Substitutions in a minibinder directed at an acylphosphatase

The target is an acylphosphatase from Alphaproteobacteria: MTHTLHLVIHGRVQGVGYRAWCADEAVSRGLSGFVRNRREGTVEAVISGPSEAVAAMLEACRSGPAHAHVERIEEALAEAPPAGTGFRVAATV

The starting design is a 78-residue minibinder: ELEGFKKFIRSALRYLARSENPYVREEAKKLLEKLESASEEELRRGYKKFKKTHEEIDRLLAENEEKAIELLKRVYFQ

Computed backbone of the complex, before any changes:
């Protein structure tokens, strides 16, 4: 069963390599979607794939790369997976 | 600091190694081999340049993979 989560990640998460880490981690877990910075200082991610892999990816996002400090993650189920295949680093919004 | 830098560059290069652009893909694979065989002194040298370029690398991953790989080559090769 495919599961799609929309995440808004708060904390010290920009300028620490979070997006590159996120893309690498998501692909290693067989997930599709995207990650991007938001100008308000958060990282936004959409992760899609097998429900257990999505759940594991969410837990990994709570730690992130070594220099990140994640304070909280807003999560929501998305009704449709992102368009396309693979996992991309998207432009800042 | 040094290990975090290496992990960041590894993640960026692994992302680029999956690029639809064959030039980017091949260059990323070459740089990955070089990264994994780099001495501590070589990594430290790259790290000094990285402190000023990491946000640009992050931005270019989203906007222009060819420029991202070229900037990584400068950081990694000097």
């Amino acid at each position: 069963m495919t599961h799609t989560l929309h995440l808004v990640i708060h904390g010290r998460v920009q300028g620490v390599g979070y997006r590159a880490w996120c893309a690498d981690e998501a692909v290693s877990r067989g997930l599709s979607g995207f990650v991007r910075n938001r100008r308000e200082g958060t990282v936004e991610a959409v992760i899609s794939g097998p429900s257990e892999a999505v759940a594991a990816m969410l837990e990994a996002c709570r730690s992130g790369p070594a220099h990140a400090h994640v304070e909280r993650i807003e999560e929501a189920l998305a009704e449709a997976p992102p368009a396309g295949t693979g996992f991309r680093v998207a432009a800042t919004v | 600091e040094l290990e975090g830098f290496k992990k960041f560059i590894r993640s960026a290069l692994r992302y680029l190694a999956r690029s639809e652009n064959p030039y980017v893909r091949e260059e990323a694979k070459k740089l990955l081999e070089k990264l994994e065989s780099a001495s501590e002194e070589e990594l430290r040298r790259g790290y000094k340049k990285f402190k000023k370029t990491h946000e640009e690398i992050d931005r270019l991953l989203a906007e222009n993979e060819e420029k991202a790989i070229e900037l990584l080559k400068r950081v990694y090769f000097q």

The site on the target comprises helical residues Arg19, Ala20, Trp21, Ala23, Asp24 and Val27, strand residues Phe87 to Val89, and loop residues Gln14 to Gly17, Ala66, His67, Ala90 and Thr92. All structures and effects on binding described here come from computation, with no experimental measurement behind them.

In the first helix of the starting binder, Phe8 lies against target Gly17 and Ala20, Ser11 against Ala20 and Asp24, and Arg18 against Val27. Binder Arg14 forms a salt bridge with target Asp24, while binder Tyr15 covers target Arg88 and Val89 and hydrogen-bonds to the Val89 backbone. In the binder's third helix, His54 and Glu55 meet target Gly15, Asp58 pairs with target Arg19, and Ala62 rests on target Val89 and Ala90. Binder Glu20, in a loop, pairs with target Arg88. Each variant is built on, and compared with, the current lead, which is initially this design.

The substitution E1S is predicted to be harmless but brings no gain. At the binder's N-terminus, glutamate only grazes target His67, whereas serine hydrogen-bonds to it through both backbone and side chain. Bonds at a chain end, which is usually mobile, may be worth little. The starting design remains the current lead.

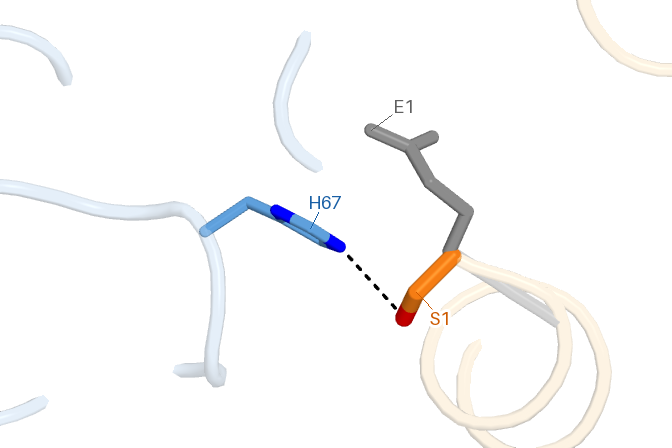
E1S is shown near target His67, with the old side chain in gray, the new one in orange and target residues in blue. In every panel, a dashed line is a polar contact in that particular model; a bond that most other predictions lack is treated as absent in the text.

R18F ranks worse and is not kept. Binder Arg18, in the first helix, rests against target Val27, but with phenylalanine there the complex cannot be modelled with confidence. Although valine is a plausible partner for a ring, this position may need arginine's flexibility or polar tip.

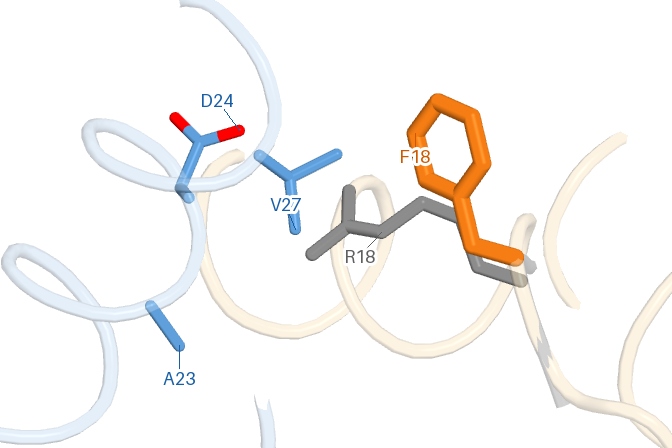
R18F is shown with target Ala23, Asp24 and Val27.

R44E is expected to enhance affinity, and this variant becomes the current lead. Neither arginine nor glutamate at this position in the binder's third helix makes a lasting contact with the target, so contacts do not explain the gain. An indirect effect on the binder's charge or helix stability is possible.

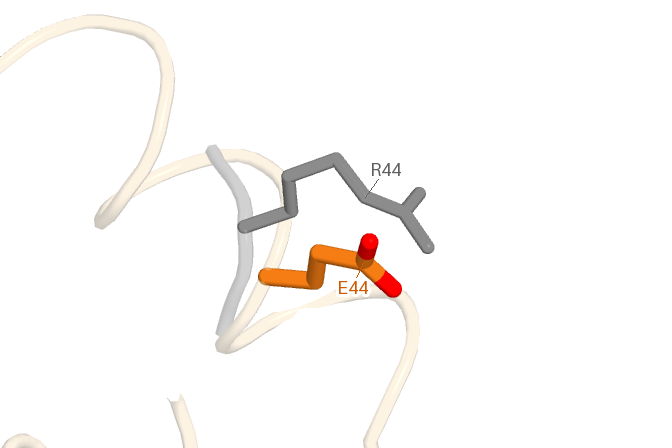
R44E is shown with no target residue close enough to draw.

Together, S11I and R18W have a strongly negative predicted effect and are discarded. In the current lead, binder Ser11 sits against target Ala20 and hydrogen-bonds to Asp24, and binder Arg18 both touches target Val27 and hydrogen-bonds to the Phe87 backbone. The variant has no reliable placement on the target. Both replacements are bulky and hydrophobic, but their effects cannot be separated.

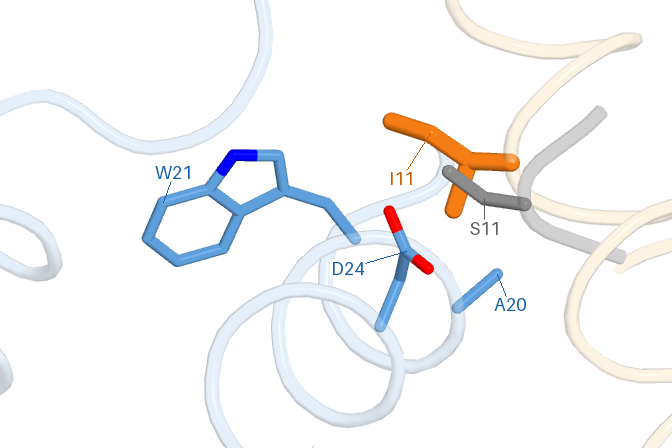
S11I is shown with target Ala20, Trp21 and Asp24.

R18N is predicted to be harmful, leaving the current lead in place. Asparagine hardly reaches target Val27 and loses the hydrogen bond to the Phe87 backbone. As neither an aromatic ring nor a short amide replaces binder Arg18 well, the position appears to need length and a hydrogen-bond donor together.

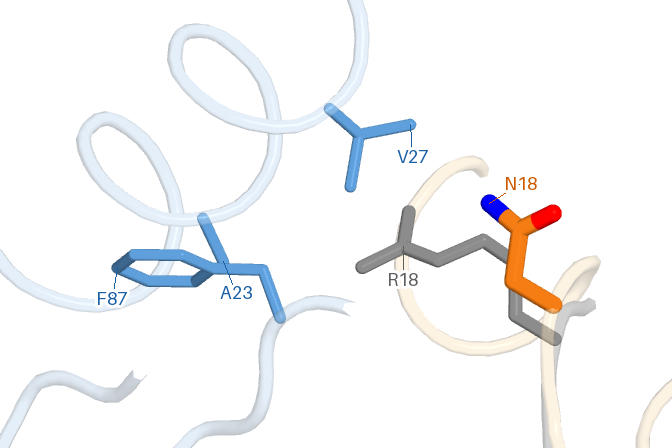
R18N is shown with target Ala23, Val27 and Phe87.

The L61A variant ranks far worse and is dropped. Binder Leu61 extends from the third helix to target Ala20, and its truncation leaves the docking uncertain. Because the target offers only a methyl group here, the binder probably has to supply the volume that fills the gap.

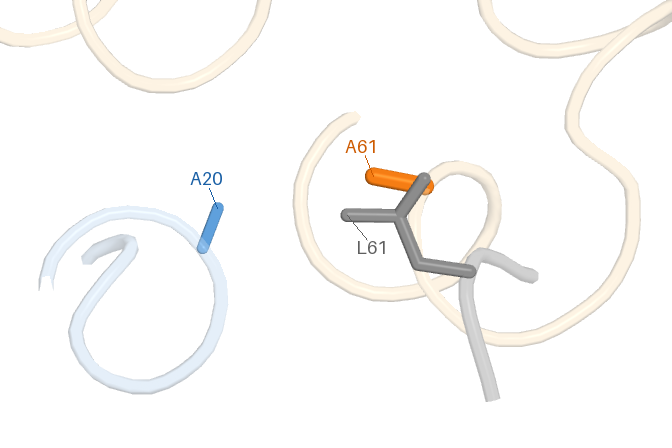
L61A is shown with target Ala20.

Combining F8L with E55D is expected to reduce affinity, so neither is adopted. Binder Phe8 lies against target Gly17 and Ala20, whereas leucine only brushes Val16, Gly17 and Pro65. Binder Asp55 sits more snugly on target Gly15 than glutamate does. Elsewhere, binder His54, Asp58 and Ala62 gain packing on target Val16, Arg19 and Ala90, respectively, although Asp58 loses a backbone hydrogen bond to Arg19. Losing a flat ring over the target's glycine may outweigh these gains, but the variant does not isolate that substitution.

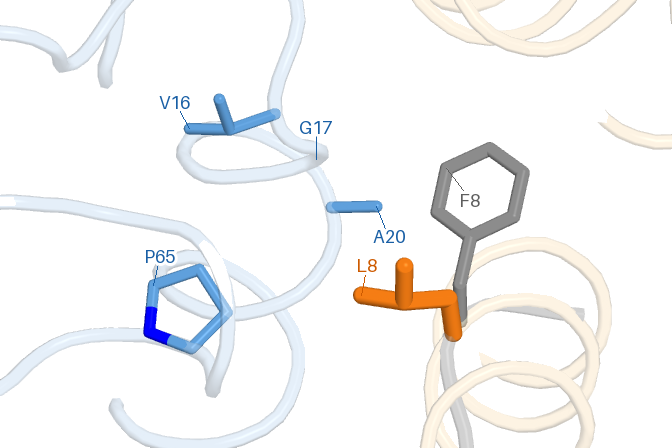
F8L is shown with target Val16, Gly17, Ala20 and Pro65.

For A62R, the predicted effect is strongly negative, and the current lead stands. Binder Ala62 lightly touches target Arg19 and Val89 to Ala91, while the arginine variant yields no trustworthy complex. A long, positive side chain would probably be crowded here and repelled by target Arg19.

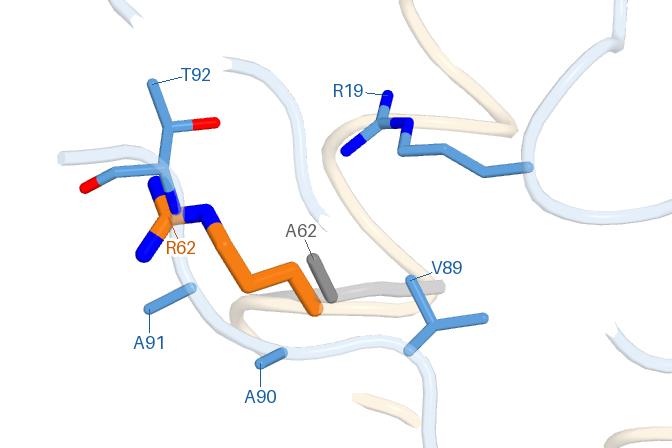
A62R is shown laid onto the earlier design's pose, with target Arg19, Val89, Ala90, Ala91 and Thr92.

A variant carrying Y15L and L61Y ranks far worse and is set aside. It alters both the binder's tyrosine on the target's Arg88–Val89 strand and its leucine on target Ala20, and no dependable binding geometry emerges. Leucine lacks the hydroxyl that could bond to the strand, and tyrosine may be too large at position 61. Either could be responsible.

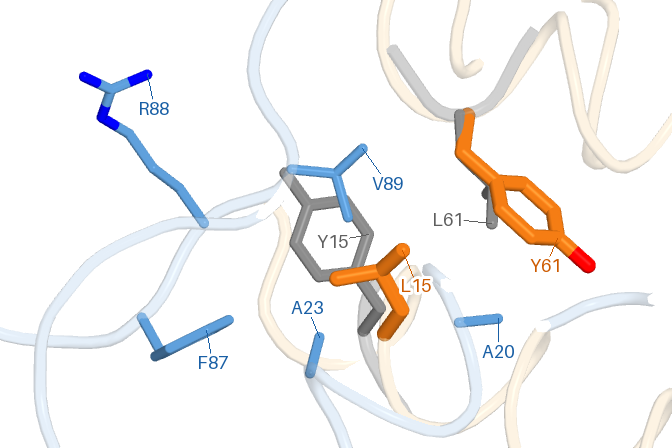
Y15L and L61Y are shown with target Ala20, Ala23, Phe87, Arg88 and Val89.

Y15L alone is predicted to be harmful and is not retained. Leucine still packs against target Val89, but gives up the contact with Arg88 and the hydrogen bond to the Val89 backbone. Hydrophobic contact alone therefore seems insufficient at this strand. The penalty is milder than that of the preceding pair, suggesting that L61Y adds damage of its own.

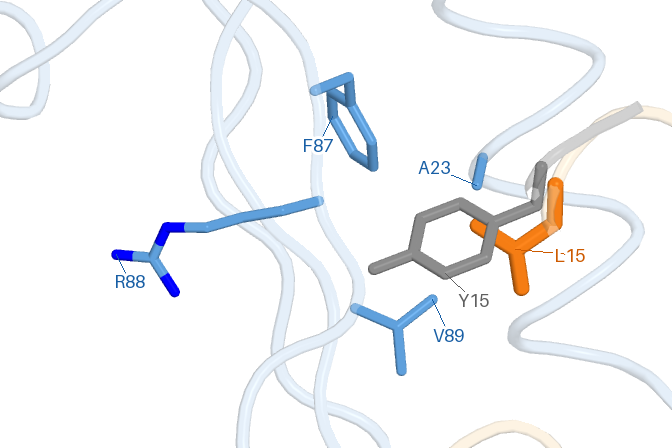
Y15L is shown with target Ala23, Phe87, Arg88 and Val89.

F8L with Y15R is expected to reduce affinity sharply, and the current lead is unchanged. The binder loses the rings that cover target Gly17 and Ala20 and the Arg88–Val89 strand, and can no longer be positioned with confidence. The new arginine would also bring positive charge near target Arg19 and Arg88. How the penalty divides between the substitutions is unknown.

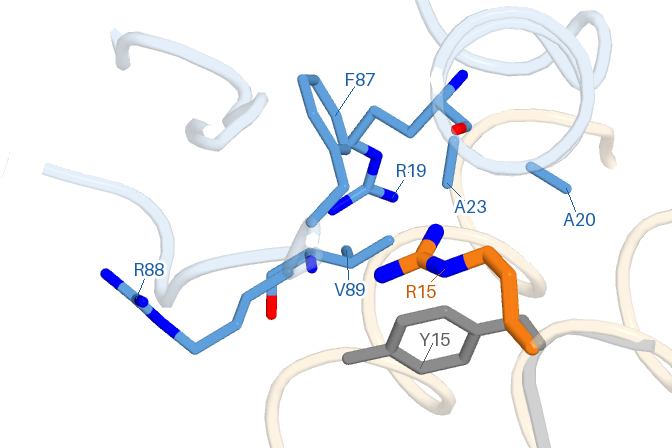
Y15R is shown laid onto the earlier design's pose, with target Arg19, Ala20, Ala23, Phe87, Arg88 and Val89.

K48E ranks worse and is not carried forward. Neither side chain at this position in the binder's third helix engages the target consistently. At a distance, binder Ser11 loses its packing and hydrogen bond with target Asp24, though it is unclear whether this causes the decline. Set beside R44E, the result shows that added negative charge is not favored everywhere on this helix.

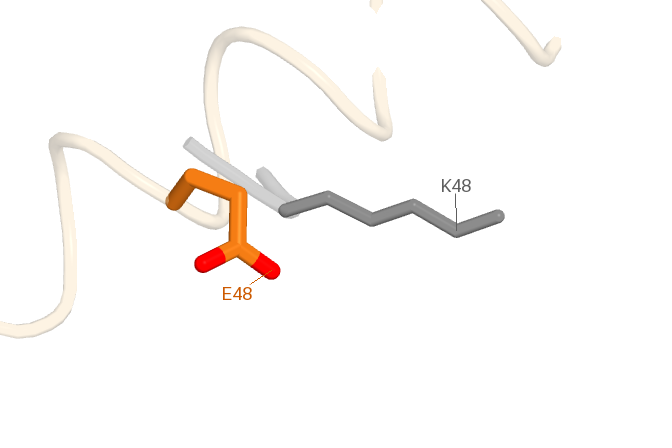
K48E is shown with no target residue close enough to draw.

A12H is expected to enhance affinity greatly, and the variant takes over as the current lead. In the binder's first helix, alanine scarcely reaches target Ala20, whereas histidine packs against it. Binder Phe8 exchanges its contact with Ala20 for one with Val16, and binder Asp58 gains packing and a hydrogen bond at the backbone of target Gly15. The imidazole ring probably fills spare room and reseats the binder along the target's Gly15–Gly17 loop. Binder Ser11 again loses its contacts with target Asp24, so these appear dispensable.

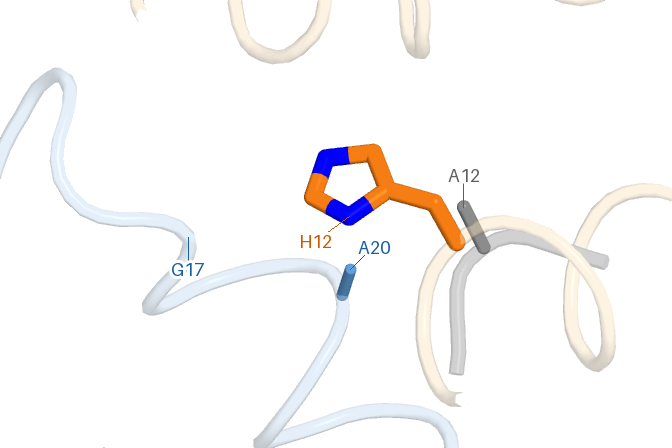
A12H is shown with target Gly17 and Ala20.

The predicted effect of K52E is positive, and it is incorporated into the current lead. Position 52 of the binder has no persistent target contact before or after. Nearby in the third helix, however, Phe50 now packs against target His67, and His54 gains a hydrogen bond to the target's Gly15 backbone. The benefit may come from a small adjustment of this helix.

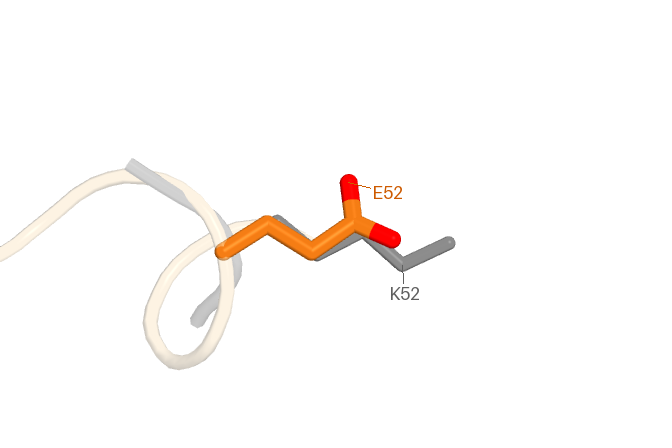
K52E is shown with no target residue close enough to draw.

E1S and A62S together are predicted to be helpful, and both enter the current lead. Binder Ser1 only grazes target His67, where glutamate has no stable contact. Binder Ser62 replaces alanine's light contacts with a hydrogen bond to target Arg19, offering an acceptor with little added bulk. The earlier neutral result for E1S points toward A62S, but that result comes from a different background and A62S is not tested alone.

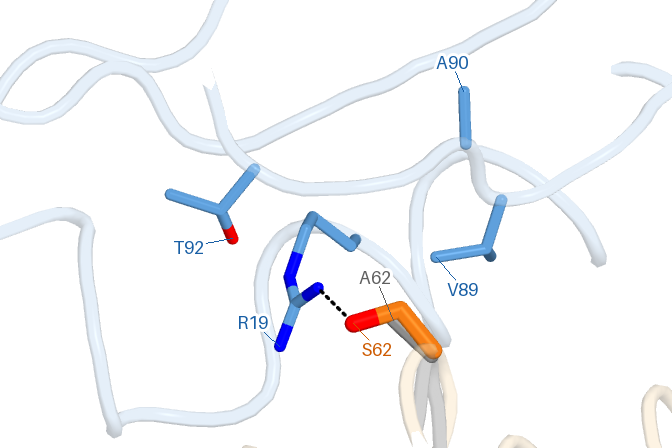
A62S is shown with target Arg19, Val89, Ala90 and Thr92.

S11L ranks about the same as the current lead and is not adopted. Binder Ser11 touches target Ala20, and leucine extends that contact to Trp21 and Asp24. The added packing brings no predicted benefit, perhaps because covering the charged Asp24 with a nonpolar group offsets it.

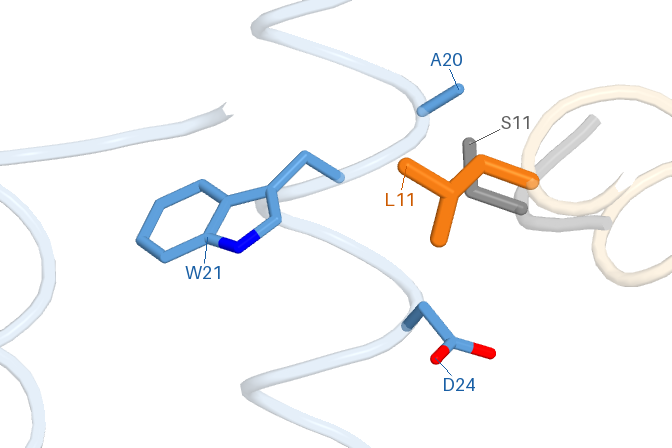
S11L is shown with target Ala20, Trp21 and Asp24.

The best design overall carries E1S, A12H, R44E, K52E and A62S. It ranks far better than the starting design, and its interface is predicted with confidence.

Its sequence is: SLEGFKKFIRSHLRYLARSENPYVREEAKKLLEKLESASEEELERGYKKFKETHEEIDRLLSENEEKAIELLKRVYFQ

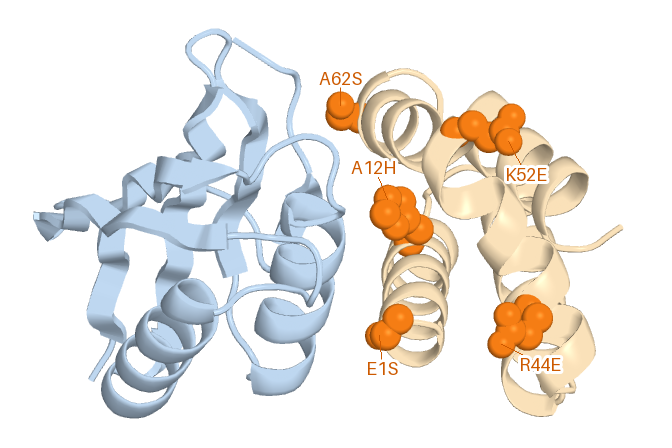
The final complex is shown with the target in pale blue, the binder in pale orange and the side chains that differ from the start as orange spheres.

The predictions favor a binder that supplies bulk where the target's side chains are small. Binder His12 and Leu61 close around target Ala20, with Leu61 also reaching Val89, and Phe8 covers target Val16 and Gly17. The target's strand is best served by long side chains that donate hydrogen bonds: Tyr15 to the Val89 backbone, with packing on Ala23 and Arg88, and Arg18 to the Phe87 backbone. Target Arg19 suits the carboxylate of binder Asp58 and a small acceptor such as Ser62. Binder His54 and Asp58 bond to the target's Gly15 backbone, Arg14 pairs with target Asp24, and Phe50 meets target His67, although these binder positions are not varied.

The predictions disfavor alanine and probably tyrosine at binder position 61, arginine at 62, leucine at 15, and phenylalanine or asparagine at 18. Replacing Phe8 is also unfavorable, though it is tested only in combination. Extra contacts at positions 1 and 11 offer no predicted gain by themselves. Away from the interface, glutamate is favored at 44 and 52 but not at 48, so such charge changes need to be judged individually.